# Fitting a helical minibinder to Tagg_1097

How does a small protein grip a surface where charged side chains, exposed backbone and small nonpolar patches lie side by side? Polar groups give up water on binding and need partners in return, while nonpolar groups must fit the space available. That is the problem posed by this site on Tagg_1097, a UPF0235 protein from Desulfurococcaceae.

Target sequence: MNPVLQKIVEILRKNIEESSKGVILQVRVKPGSEPEGFTIESDELVFRTSEPAERGRANASLIKYLSRELKIPVSKIDIVYGQREKLKKVLIMDEPADKIIEKLARVLNLF

Starting binder, 71 residues: SMRELNDFKKEVKKLYIQTDALAKKSGGKKREKLEKTRDELLWIGAGVDLASMAASAKEAKALAKQYKALQ

A model of the two together, with the target as the first chain:
Amino acid sequence: MNPVLQKIVEILRKNIEESSKGVILQVRVKPGSEPEGFTIESDELVFRTSEPAERGRANASLIKYLSRELKIPVSKIDIVYGQREKLKKVLIMDEPADKIIEKLARVLNLF
Amino acid sequence: SMRELNDFKKEVKKLYIQTDALAKKSGGKKREKLEKTRDELLWIGAGVDLASMAASAKEAKALAKQYKALQ
Repeated sequence: MNPVLQKIVEILRKNIEESSKGVILQVRVKPGSEPEGFTIESDELVFRTSEPAERGRANASLIKYLSRELKIPVSKIDIVYGQREKLKKVLIMDEPADKIIEKLARVLNLF
Repeated sequence: SMRELNDFKKEVKKLYIQTDALAKKSGGKKREKLEKTRDELLWIGAGVDLASMAASAKEAKALAKQYKALQ
């Protein structure tokens, strides 16, 4: 296995929980920042967006990005904790953890 | 309550889906207004918590009126 990819997967496993409704992803959000997308920083999954924190705009940007990159409908993605905090928990409904880890690792490995 | 918050989020997502569908069937200025309404609905649903639910409900109600006016 590619050592870089293996390390990405290991870090993702630290930031993903299984639940009865799907998977819960822990994300640190940096609003008003570029470039848009995910990075791994200090074993955390970090999402940058040019959108501001106010009025749910950064939160919406995170949901849209996940929906587009993972090919999962917006209706299945919800921020369930940390609406006003930079450290958030995102529920992705009715998806297995291994599938989400695989898709996110590919996104992170390309950038 | 958490039940009321979850119900509110479901209603906002439902209106988001309806607004997006109508936008895709529309053109010109009507489409632009619908896309703005759709985007604001996503902002509301993504940002709402128990503390902001009353204010968010007022905003969502106004956006529902905009949607109905554009149908």

All structures and binding effects here come from computed models of the complex, not from measurement.

The binder's first helix places K9, K13 and Y16 along the target's stretch from V74 to I79. Its second helix brings L42, W43 and A46 against the target helix carrying R57, N59, A60 and K64. In the following loop, binder D49 meets target Q83 and R84. Each variant is built on the running best and compared with it.

## G47F

Binder G47, in helix 2, grazes target G56, N59 and Q83. Is G47F predicted to bind more tightly or more loosely?

Result: Far more loosely. The model finds no convincing way to dock it. Glycine probably allows a close approach that leaves no room for a phenyl ring.

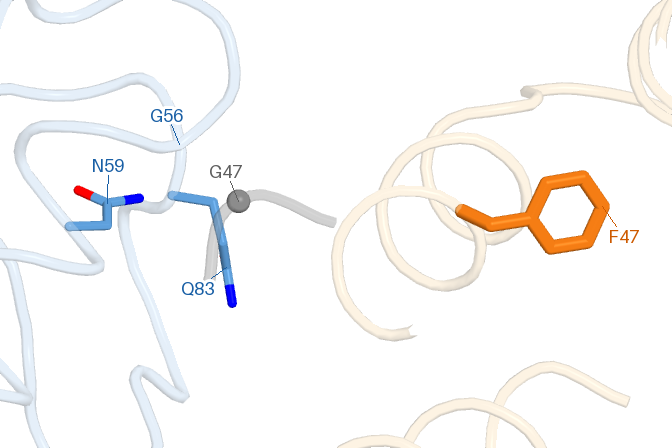
G47F laid onto the earlier design's pose near target G56, N59 and Q83, with the old side chain gray, the new one orange and target residues blue. Each close-up shows one of several predicted models, with close polar atoms joined by dashes; a bond that most other predictions lack is treated as absent in the text.

## E40S

Binder E40, in helix 2, has no lasting contact with the target. Should we prioritize E40S?

Result: No particular reason; predicted binding is about unchanged. Serine makes no steady contact either, so the acid seems dispensable.

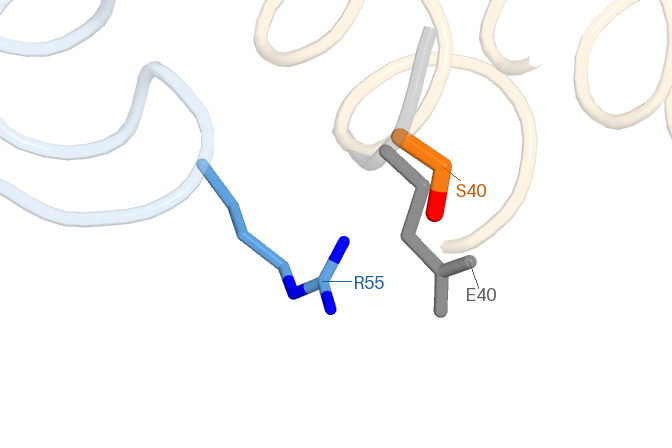
E40S with target R55.

## A46Y

Binder A46, in helix 2, rests against target N59 and A60, and its backbone hydrogen-bonds to N59. Would A46Y bind better or worse?

Result: Much worse, by prediction, with no reliable placement on the target. Tyrosine likely pushes apart two closely fitted helices.

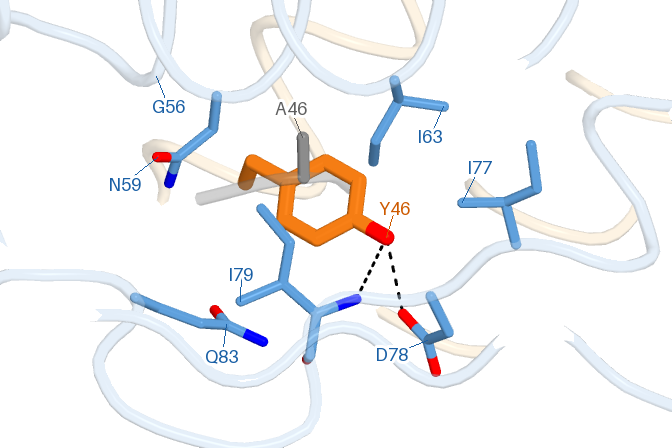
A46Y with target G56, N59, I63, I77, D78, I79 and Q83.

## A46V

Valine is a smaller addition at the same contact with target N59 and A60. Does A46V weaken or strengthen binding?

Result: It sharply weakens predicted binding, again leaving the docking uncertain. Even two extra carbons appear too many, and valine's branched shape also suits a helix less well.

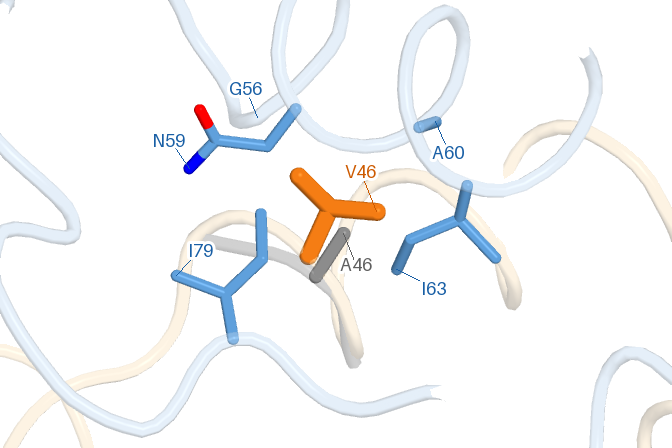
A46V laid onto the earlier design's pose near target G56, N59, A60, I63 and I79.

## K29E

Binder K29, in helix 2, holds no target residue. Is reversing its charge a gain-of-affinity mutation?

Result: Yes, predicted affinity improves, and K29E joins the running best. E29 also stays clear of the target, so contacts do not explain the gain. An acid may ease repulsion among the binder's neighboring lysines.

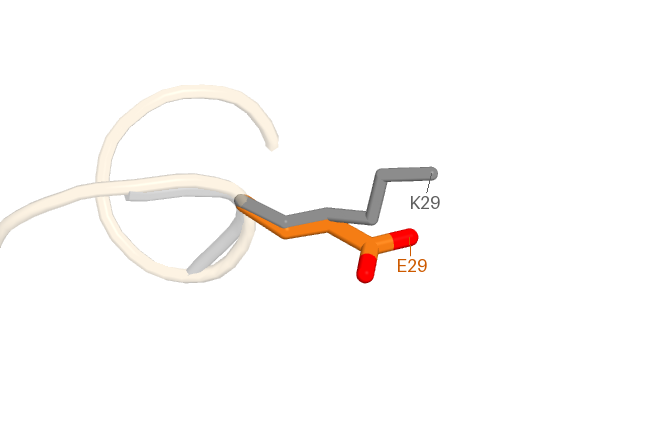
K29E, with no target residue close enough to draw.

## K10R

Binder K10, in helix 1, makes no regular target contact. Is K10R a tighter or a looser binder?

Result: Neither; computed affinity roughly matches the running best. Arginine keeps the charge and likewise finds no partner on the target.

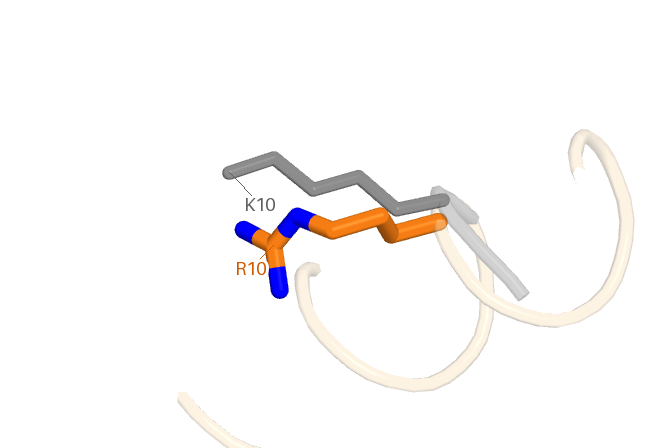
K10R, with no target residue near enough to show.

## A46S

Serine adds only a hydroxyl to binder A46, which lies against target N59 and A60. Should we prioritize A46S?

Result: No; predicted binding falls, though less than with tyrosine or valine. S46 keeps the backbone bond and packing with N59 and adds hydrogen bonds to the backbone of target G56 and A60, but no longer packs against A60. Those bonds may not repay the cost of burying a hydroxyl. All three replacements suggest a space suited to a methyl group.

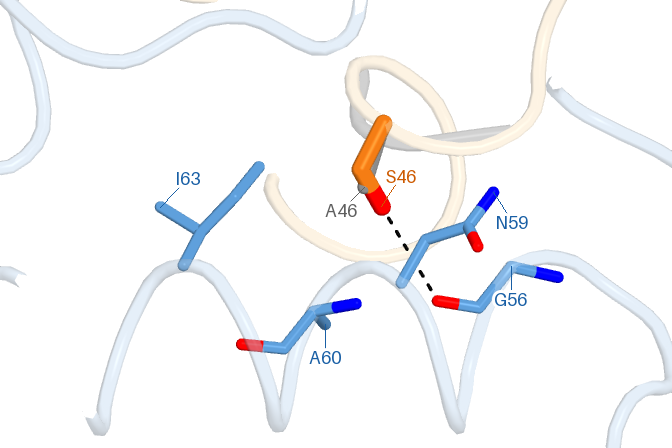
A46S with target G56, N59, A60 and I63.

## A51K

Binder A51, in helix 3, only brushes target R84. If we ordered A51K, should we expect better or worse binding?

Result: Better; predicted binding improves, and the running best now carries K29E/A51K. K51 lies against R84. Although both are positive, lysine's flexible chain can plausibly offer its carbons for packing while holding its charge away.

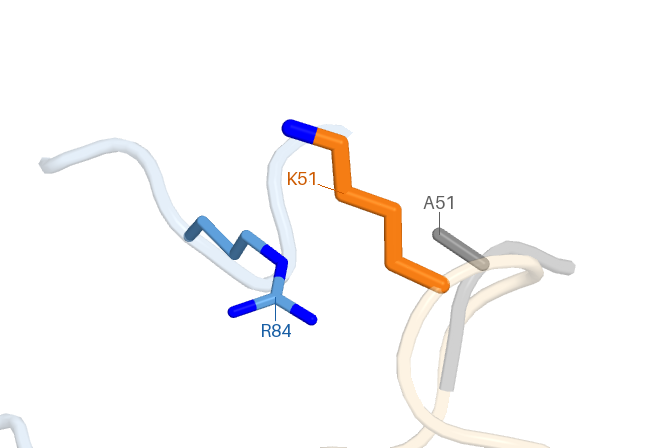
A51K with target R84.

## A62E

Binder A62, in helix 3, has no persistent target contact. Does A62E weaken or strengthen binding?

Result: Neither; the prediction holds about steady. E62 does not engage the target either. Adding negative charge is evidently no general recipe.

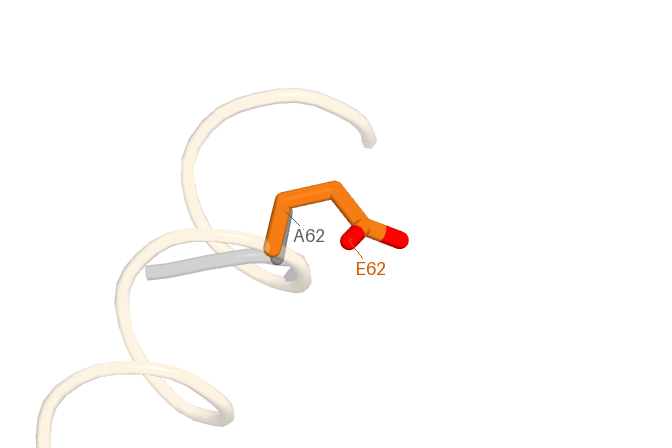
A62E, with no target residue close enough to draw.

## W43Q

Binder W43, in helix 2, leans on target R57. Is W43Q a gain-of-affinity mutation?

Result: No, computed affinity is essentially unchanged, and tryptophan stays. Q43 lies against target G56, R57 and A60, which may make up for the lost ring.

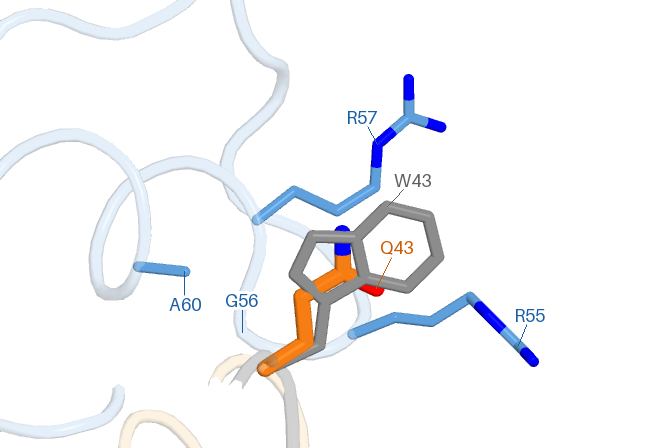
W43Q with target R55, G56, R57 and A60.

## G45I

Binder G45, in helix 2, has no consistent contact with the target. Does G45I bind more tightly or more loosely?

Result: More tightly in the prediction, so the running best becomes K29E/G45I/A51K. I45 just reaches target D78, which seems too little to explain the gain. Replacing a flexible glycine may steady the helix that presents L42 and A46.

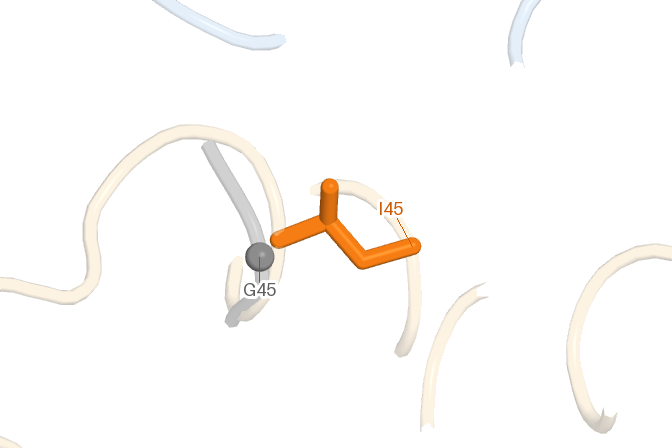
G45I, with no target residue near enough to show.

## S52R

Binder S52, in helix 3, lightly touches target R84. Should we prioritize S52R?

Result: No; predicted binding falls steeply. R52 presses against R84, bringing like charges together, and binder D49 loses its salt bridge to R84. A new contact between binder L42 and target I63 does not compensate. Unlike K51, this positive side chain seems to disrupt the existing charge pair.

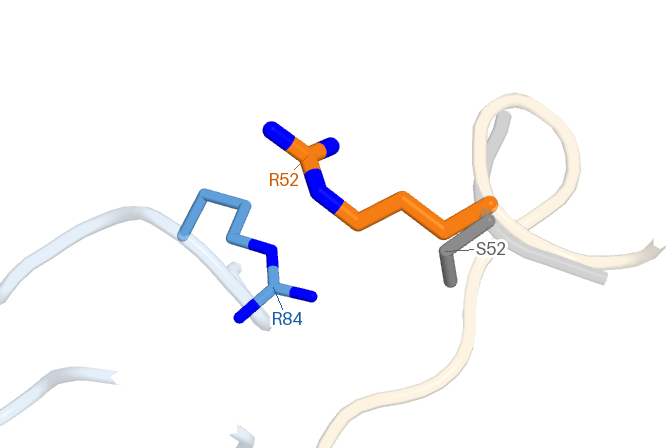
S52R with target R84.

## D49N

Binder D49, in the loop, forms a salt bridge with target R84. Asparagine has nearly the same shape but no charge. Would D49N bind better or worse?

Result: Far worse, as modelled. N49 keeps only a glancing contact with R84. With size almost constant, the loss points to the negative charge.

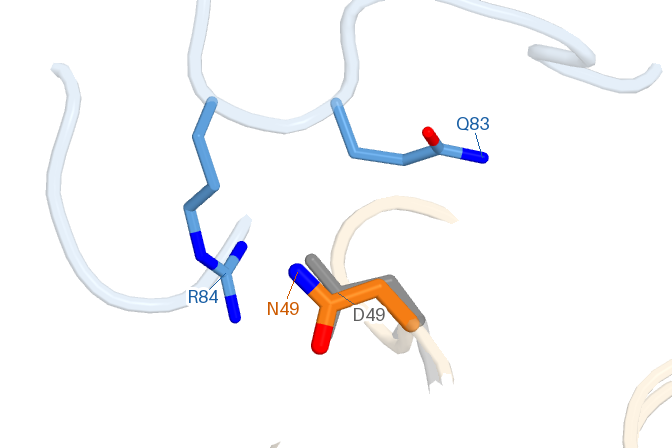
D49N with target Q83 and R84.

## D49W

Tryptophan replaces binder D49, the salt-bridge partner of target R84, with a ring that can stack on arginine. Does D49W weaken or strengthen binding?

Result: Predicted binding weakens greatly, and no trustworthy bound arrangement emerges. Both replacements here remove the acid, and the ring's bulk may add a further problem.

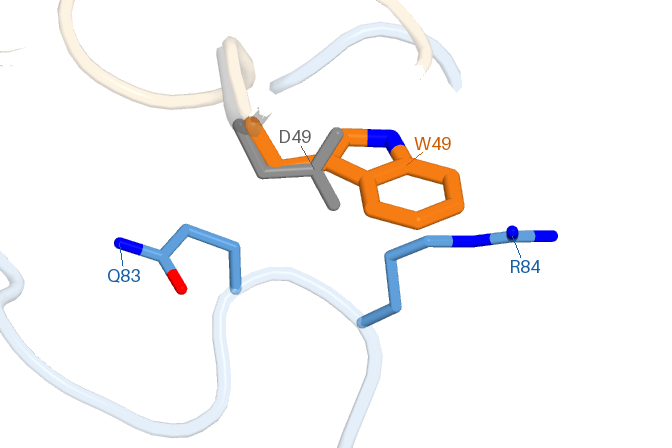
D49W with target Q83 and R84.

## K51I

In the running best, binder K51 makes only light contact with target R84. Is K51I a gain-of-affinity mutation?

Result: No, predicted affinity drops severely, and the model cannot place the binder with confidence. So light a contact does not explain so large a loss. Both alanine and lysine are accommodated, so isoleucine's branching near the backbone may be at fault.

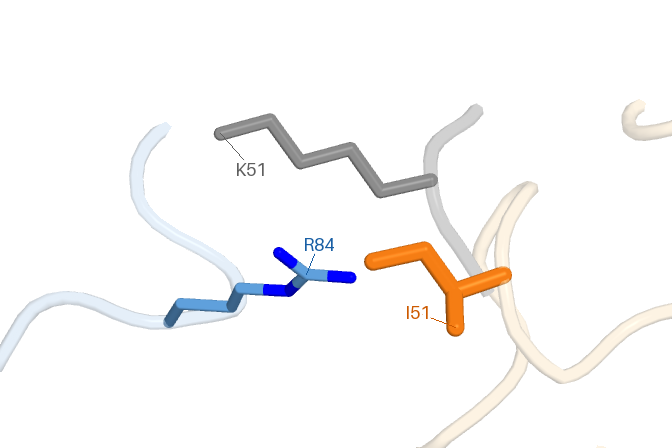
K51I with target R84.

## K9R

Binder K9, in helix 1, lies against target D78, forms a salt bridge with it and hydrogen-bonds to the backbone of target I79. Is K9R a tighter or a looser binder?

Result: Neither; modelled affinity is about the same, and lysine stays. R9 only skims target D78, I79 and Q83, but binder K13 picks up a salt bridge to D78, which may offset the loss.

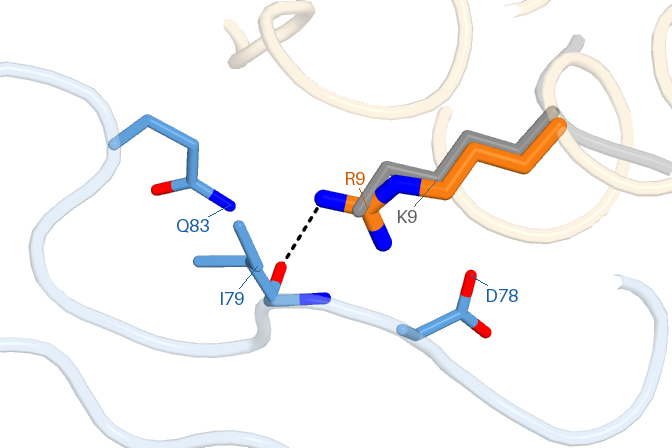
K9R with target D78, I79 and Q83.

## The resulting design

The best design overall is K29E/G45I/A51K. It is predicted to bind far better than the start, with a confidently modelled interface whose main contacts come from residues already present at the outset.

Final sequence: SMRELNDFKKEVKKLYIQTDALAKKSGGEKREKLEKTRDELLWIIAGVDLKSMAASAKEAKALAKQYKALQ

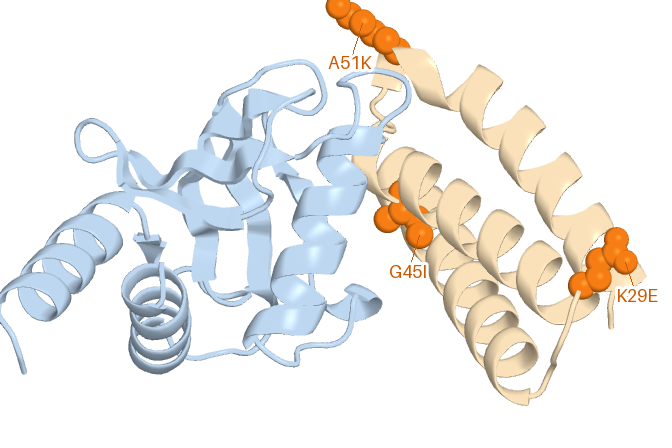
The final complex, with the target pale blue, the binder pale orange and side chains that differ from the start as orange spheres.

## What this target wants

The predictions favor an acid at binder position 49, paired with target R84. Avoid neutralizing it or placing arginine nearby at 52. At binder 51, they favor lysine over alanine and strongly disfavor isoleucine.

Against the target helix, they favor a close fit: alanine at binder 46, meeting target N59 and A60, and glycine at 47. Avoid extra bulk or a hydroxyl at 46 and a large ring at 47. Binder L42 supplies nonpolar packing against target A60 and K64, though it is never varied, while position 43 accepts tryptophan or glutamine beside target R57.

Along helix 1, the models keep a positive partner for target D78, supplied by binder K9 or, in the K9R variant, by K13. In the final design, K9 and K13 also hydrogen-bond to the backbone of target I79 and S75, respectively, and binder Y16 covers target V74; positions 13 and 16 remain untested. Outside the main contacts, the predictions favor glutamate at binder 29 and isoleucine at 45, possibly because they steady the binder itself.